# Mutating a nanobody against MoaD

An arginine sits on a helix of our target, a positive charge in a site that also offers phenylalanines and a valine on its strands. The target is MoaD, a molybdopterin biosynthesis protein from the Azotobacter group, and our binder is a nanobody. Plausible as they may be, the structures and binding effects here are predictions, not measurements.

Here is the target: MPTLFVPAPFRKSVEDLSRLEVGAGSVSALLREVDTRYPGFNAQLHGPDGSVKKYIRIFVNGKDIKALDGMETALDTRDEVFIVSAMAGG

And here is the starting nanobody: QVQLQESGGGLVQAGGSLRLSCAASGSSTDFIQAGWYRQAPGKQREFVAISVAGYLLYAGSVKGRFTISRDNAKNTVYLQMNSLEPEDTAVYYCNVEDPRDGYWGQGTQVTVSA

Predicted structure:
């Protein structure tokens, strides 16, 4: 299963875990599965208009998804997904 | 508790280079992530570079010019900044994370003059 690495500000919403194994075929599907497992997770990533917050970046295997297929970036079983947040959060 | 001390900031002309250092000390130094962020006056803090799980992640605006590295024996994180531009002017913050928490330094000023 792909591995999601969760930055410190978001860990409280996922039982204080720094990483999760999440079965999904794309970045968007991965985020949806995490939100199903931990309701409210995706709300932290999105602003009031439904777009991803400008201080959040998502990487797959060290590459920004903006340089890939964005939210539809395909994931394989060994892929590593990183959420990066510039907010110091609590 | 973890304390972070940044150093290496200063004033430099455009095209110049600086190397920032962030020394970590305290009761725990088992960091799973280390990185640099920056905040210009009146701007939101932004991601610059992160070292995590064997990957080096860079903001697009600094990729190819900045290099993050770590010396785990010294508990120190570095940011080598080459080809500096006036737009790189900001306070640079060191950040590290262990599995439970994130820790921040107080910041070091970098000023790039035209």
């Amino acid at each position: 299963m792909p591995t999601l690495f969760v930055p410190a500000p978001f860990r409280k919403s996922v039982e204080d875990l720094s990483r999760l194994e999440v079965g999904a075929g794309s970045v968007s599907a991965l985020l949806r599965e995490v939100d199903t497992r931990y309701p409210g997770f995706n709300a932290q990533l999105h602003g009031p208009d439904g777009s991803v917050k400008k201080y959040i970046r998502i990487f797959v295997n060290g590459k920004d998804i903006k340089a890939l297929d964005g939210m539809e970036t395909a994931l394989d079983t060994r892929d590593e997904v990183f959420i990066v947040s510039a907010m110091a959060g609590g | 508790q973890v304390q972070l001390q940044e150093s290496g900031g200063g004033l430099v002309q455009a095209g110049g280079s600086l190397r920032l250092s962030c020394a970590a000390s305290g009761s725990s130094t088992d960091f799973i992530q280390a990185g640099w962020y920056r905040q210009a006056p009146g701007k939101q803090r932004e991601f610059v570079a992160i070292s995590v799980a064997g990957y080096l992640l860079y903001a697009g605006s600094v990729k190819g010019r900045f290099t993050i590295s770590r010396d785990n024996a010294k508990n120190t994180v570095y940011l080598q900044m080459n080809s500096l531009e006036p737009e790189d002017t900001a306070v640079y913050y060191c950040n590290v994370e262990d599995p439970r928490d994130g820790y921040w330094g107080q910041g070091t000023q970098v000023t790039v003059s035209a």

Numbering is sequential along each chain. That arginine is target Arg11, and it starts out in a salt bridge with binder Glu97. We compare each mutant with the reference, meaning the best design so far.

1. Relative to the starting design, Gln33Arg in CDR1 is predicted to bind better. The glutamine has no lasting contact with the target. The arginine rests against target Pro7 and hydrogen-bonds to the backbone of Phe5 and Ile83, which apparently outweighs having the like charge of target Arg11 nearby. This mutant becomes the reference.

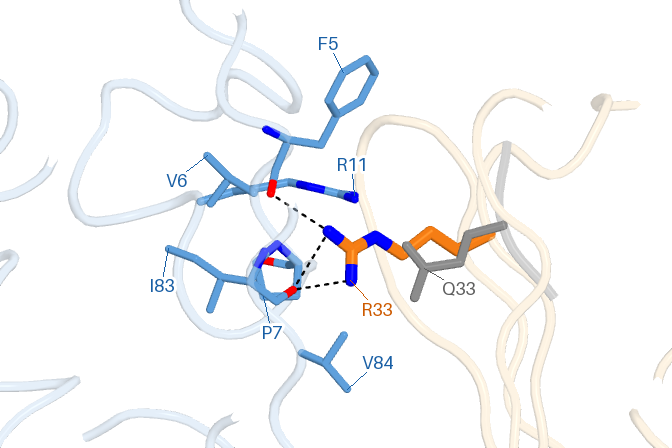
Gln33Arg is shown with the old side chain gray, the new one orange, and target residues, including Phe5, Pro7, Arg11 and Ile83, blue. In every panel, a dashed line is a polar contact in that particular model; only those that persist from model to model count as bonds in the text.

2. Tyr55Arg in the binder's CDR2 is expected to raise affinity. The tyrosine lies against target Asn61, Gly62, Glu80 and Phe82, with a hydrogen bond to Glu80. The arginine still touches Asn61 and Phe82, but now hydrogen-bonds to Asn61 and forms a salt bridge with Glu80. Pairing those charges likely explains the gain, and we carry it forward.

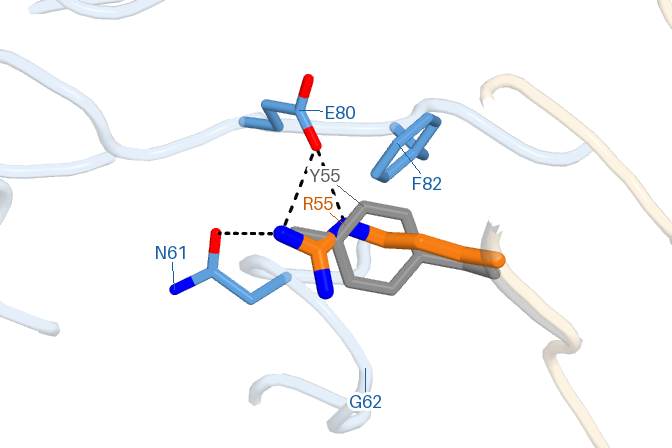
Tyr55Arg is shown with target Asn61, Gly62, Glu80 and Phe82.

3. Ile50Leu, also in CDR2, seems to help predicted binding. Both isomers sit against target Val84, while binder Phe47, in the framework, gains a contact with target Arg57. Moving the side chain's branch point may let this hydrophobic patch settle more comfortably. The leucine joins the reference.

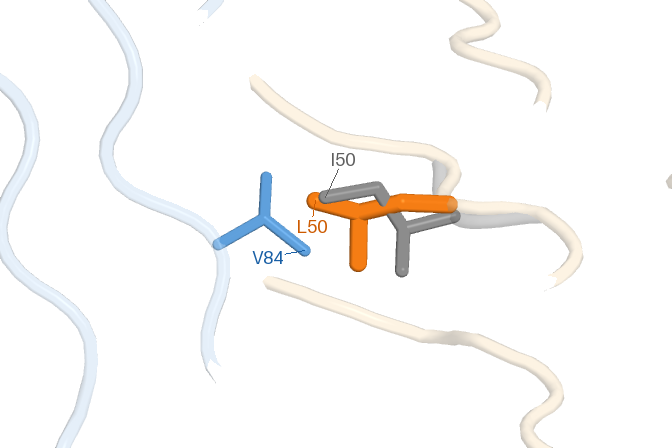
Ile50Leu appears beside target Val84.

4. For the Ala59Ile mutant, in CDR2, modelled binding stays about the same. The alanine only grazes target Arg57, whereas the isoleucine packs against it. So an added contact need not bring a benefit, and we keep the alanine.

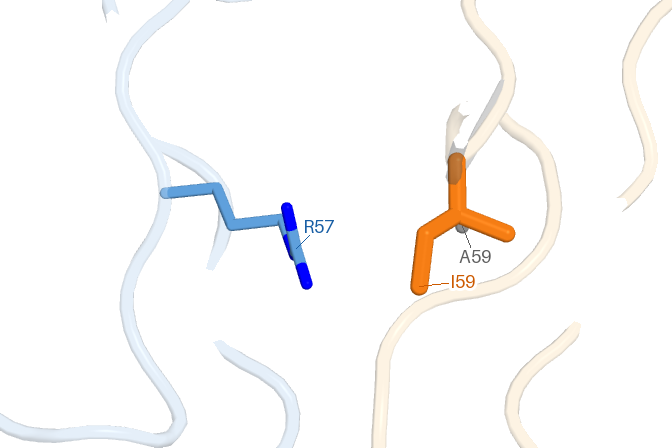
Ala59Ile appears beside target Arg57.

5. When Arg33Glu is modelled, the complex is strongly destabilized. The glutamate replaces a like-charge encounter with a salt bridge to target Arg11, which sounds attractive. But the hydrogen bond to the target's Ile83 backbone goes, and neither this residue nor binder Glu97 now rests on target Pro7. Those interactions appear to be worth more than the new charge pair.

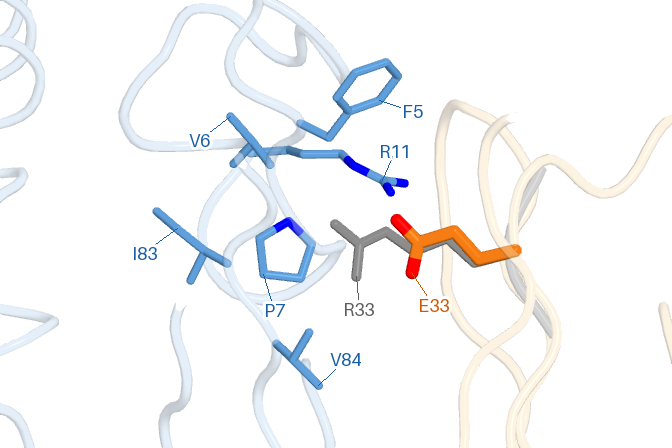
Arg33Glu is drawn with target residues including Pro7, Arg11 and Ile83.

6. Glu97Gln, placed in the reference's CDR3, shifts predicted binding sharply for the worse. The glutamate touches target Pro7 and Ala8, hydrogen-bonds to the Ala8 backbone and pairs with Arg11. Glutamine is similar in size but neutral, which suggests that the charge matters. The mutant cannot be positioned reliably, so its contacts are unknown.

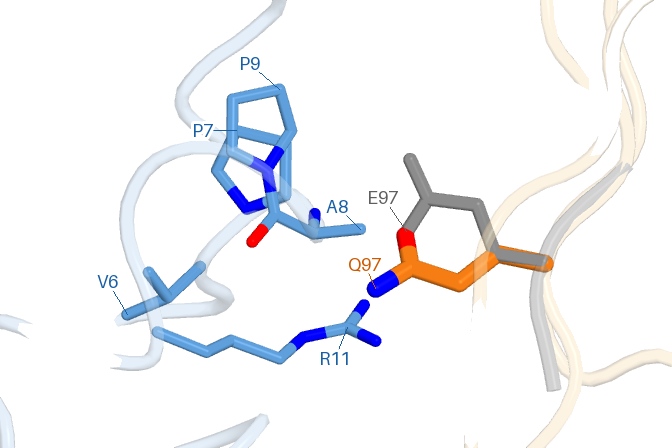
Glu97Gln is laid onto the earlier design's pose, near target Pro7, Ala8 and Arg11.

7. Compared with the reference, Ala53Phe in CDR2 is predicted to bind worse. The alanine sits against target Phe5 and Phe82. The new ring keeps Phe5 but trades Phe82 for target Ser18 and Arg19. Binder Phe47 also loses its packing against target Arg57, as does binder Arg55 against target Asn61, so the bulk may be disturbing the wider interface.

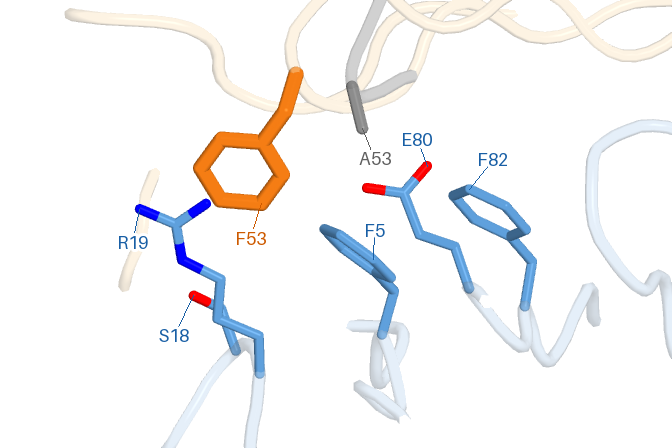
Ala53Phe is shown with target Phe5, Ser18, Arg19, Glu80 and Phe82.

8. Arg100Tyr in the binder's CDR3 is expected to leave affinity essentially intact. Either side chain only brushes target Arg11, so there is presumably little to gain or lose. The reference stands.

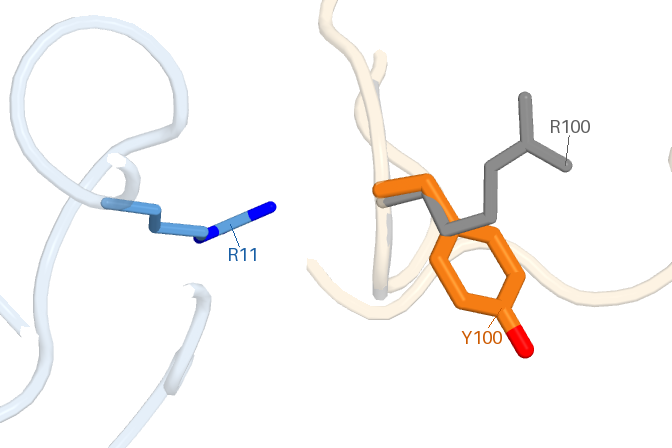
Arg100Tyr appears with target Arg11.

9. Asp101Arg, next along the loop, seems not to matter for predicted binding. Both residues make only glancing contact with target Ala8 and Arg11, which may be why reversing the charge is tolerated. Binder Tyr37 loses touch with target Val84 at no evident cost. We keep the aspartate.

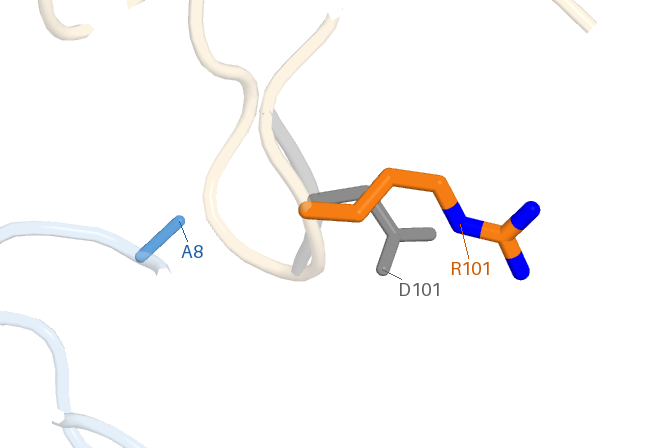
Asp101Arg appears with target Ala8.

10. For the Glu97Asp mutant, computed binding deteriorates badly. Here the charge stays, but the side chain is one carbon shorter. Again we have no trustworthy structure, though aspartate plausibly cannot reach both target Arg11 and the Ala8 backbone as glutamate does. Together with the glutamine result, this suggests that both charge and length count.

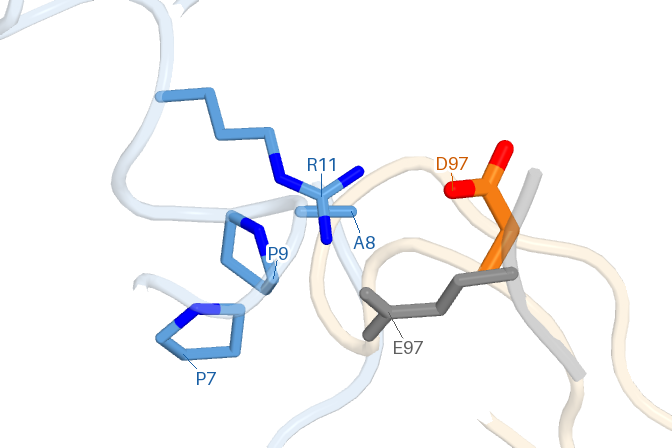
Glu97Asp is laid onto the earlier design's pose, with target Pro7, Ala8, Pro9 and Arg11.

11. When Ala59Gly is modelled, the complex is about as stable as before. With or without its methyl group, this binder residue scarcely meets target Arg57, so the methyl probably contributes little. The reference is unchanged.

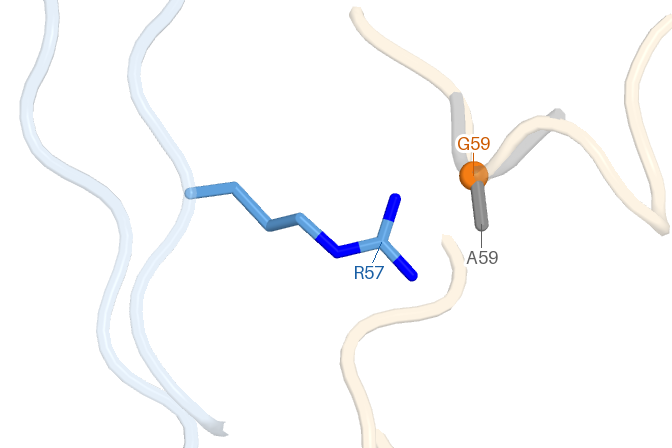
Ala59Gly is drawn beside target Arg57.

12. Val52Phe, placed in CDR2, shifts predicted binding very unfavorably. The valine rests on target Phe82, and the phenylalanine reaches target Phe5 as well. But packing is lost elsewhere: binder Ala53 from target Phe82, binder Arg55 from target Asn61, and binder Phe47 from target Arg57. The ring seems to make room for itself at the expense of the surrounding fit.

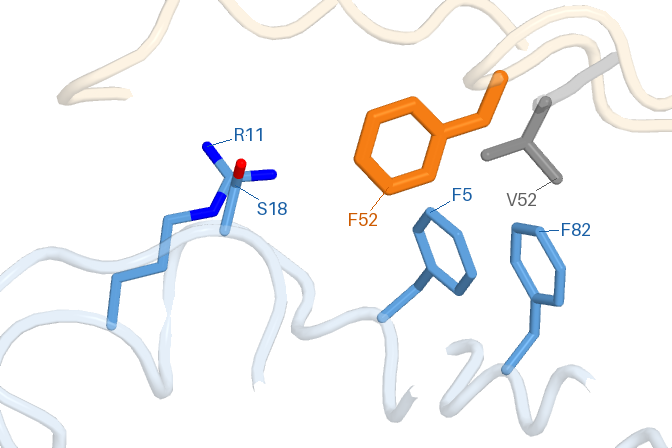
Val52Phe is shown with target Phe5, Arg11, Ser18 and Phe82.

13. Relative to the reference, Asp101Glu is predicted to bind about the same. The longer acid still only skims target Ala8 and Arg11, and binder Tyr37 again comes away from target Val84. This position looks peripheral, and the mutation is not kept.

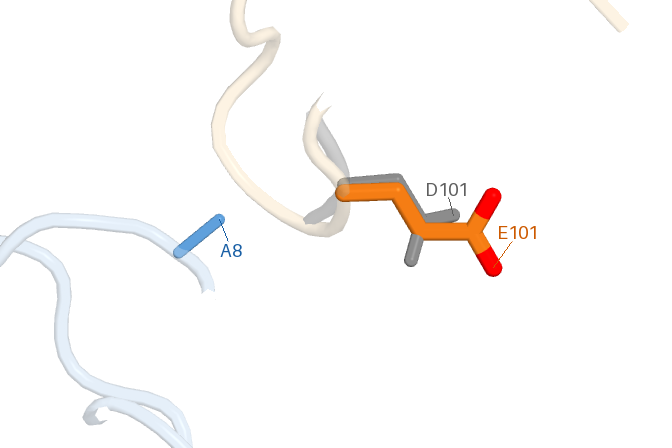
Asp101Glu is drawn with target Ala8.

14. Arg33Leu in the binder is expected to lower affinity greatly. Leucine makes no persistent target contact, giving up both the packing on Pro7 and the bond to the Ile83 backbone. Binder Tyr37 now touches target Ser85 and hydrogen-bonds to its backbone, apparently without making up the loss. Like glutamate, leucine lacks arginine's reach and side-chain hydrogen-bond donors, which could explain both results.

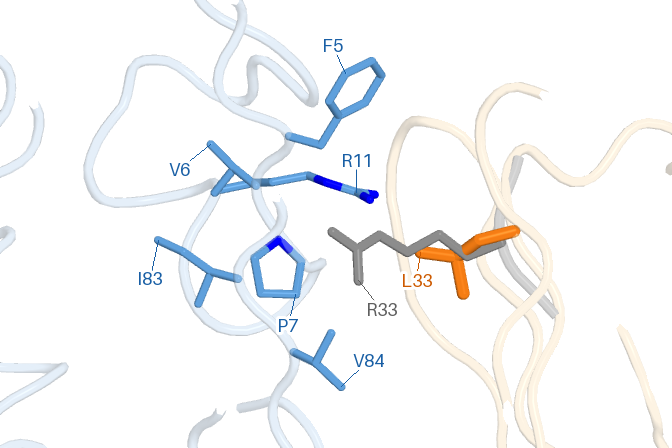
Arg33Leu is shown with target residues including Pro7, Arg11 and Ile83.

15. Leu57Phe, in CDR2, seems to hurt predicted binding severely. Both side chains lie against target Phe59, Gly62 and Phe82, so the contacts don't explain the drop. A rigid ring may simply fit this spot less well.

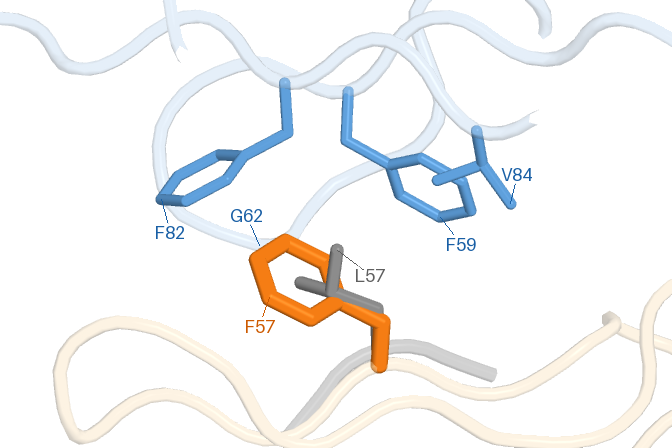
Leu57Phe appears with target Phe59, Gly62, Phe82 and Val84.

16. For the Ala59Met mutant, modelled binding persists more or less unchanged. Despite its length, methionine hardly engages target Arg57, just like alanine. Side-chain size seems to matter little here, and the reference stays.

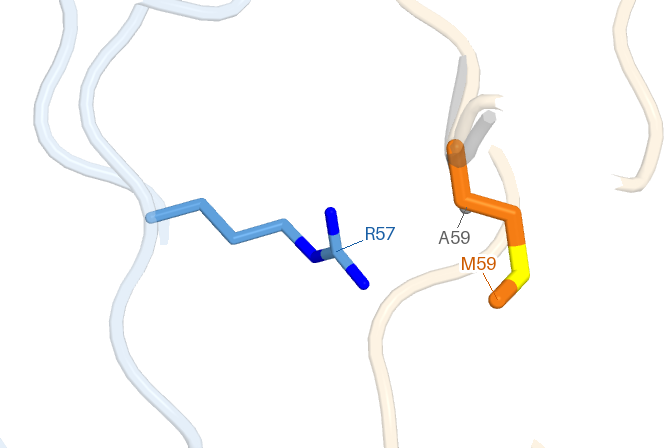
Ala59Met is shown beside target Arg57.

17. When Ala53Tyr is modelled, the complex is destabilized. The tyrosine touches target Phe5 and Arg19 and hydrogen-bonds to Ser18, while binder Val52 picks up target Phe5. Yet, as with phenylalanine, this position loses target Phe82, and binder Arg55 stops packing against target Asn61. Alanine's close fit appears to be worth more than the new contacts.

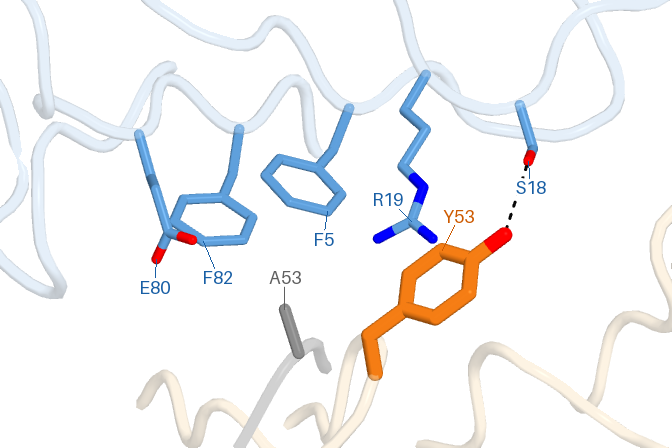
Ala53Tyr is drawn with target Phe5, Ser18, Arg19, Glu80 and Phe82.

The best design overall, then, carries Gln33Arg, Ile50Leu and Tyr55Arg. It is predicted to bind far better than the starting nanobody, and its interface is modelled with confidence.

Here is its sequence: QVQLQESGGGLVQAGGSLRLSCAASGSSTDFIRAGWYRQAPGKQREFVALSVAGRLLYAGSVKGRFTISRDNAKNTVYLQMNSLEPEDTAVYYCNVEDPRDGYWGQGTQVTVSA

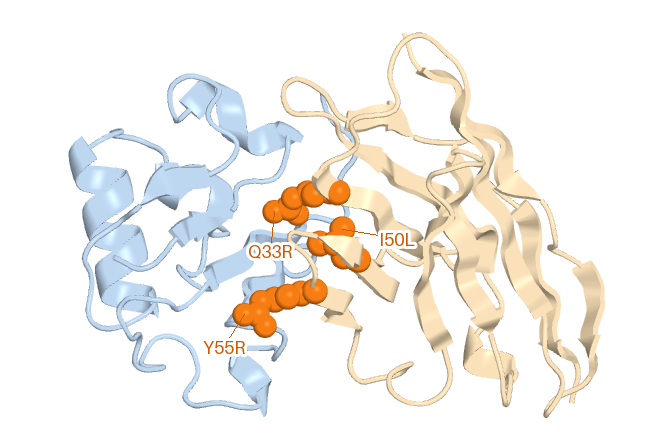
The whole final complex is shown with the target pale blue, the binder pale orange, and the side chains that differ from the start as orange spheres.

So what does this target want? The predictions favor long, charged side chains at particular places in the binder: Glu97 for target Arg11 and the Ala8 backbone, Arg33 for target Pro7 and the Ile83 backbone, and Arg55 for target Glu80 and Asn61. Over the target's strands they favor modest aliphatic side chains, with binder Leu50 on Val84, Val52 on Phe82, Ala53 on Phe5 and Phe82, and Leu57 on Phe59 and Phe82. The binder's framework Tyr37, Phe47 and Trp104 add packing, though none was mutated.

The predictions argue against aromatic rings at binder positions 52, 53 and 57, against shortening or neutralizing Glu97, and against replacing Arg33 merely because a like charge is close by. Binder positions 59, 100 and 101 tolerate the mutations tried, with no predicted gain from any of them.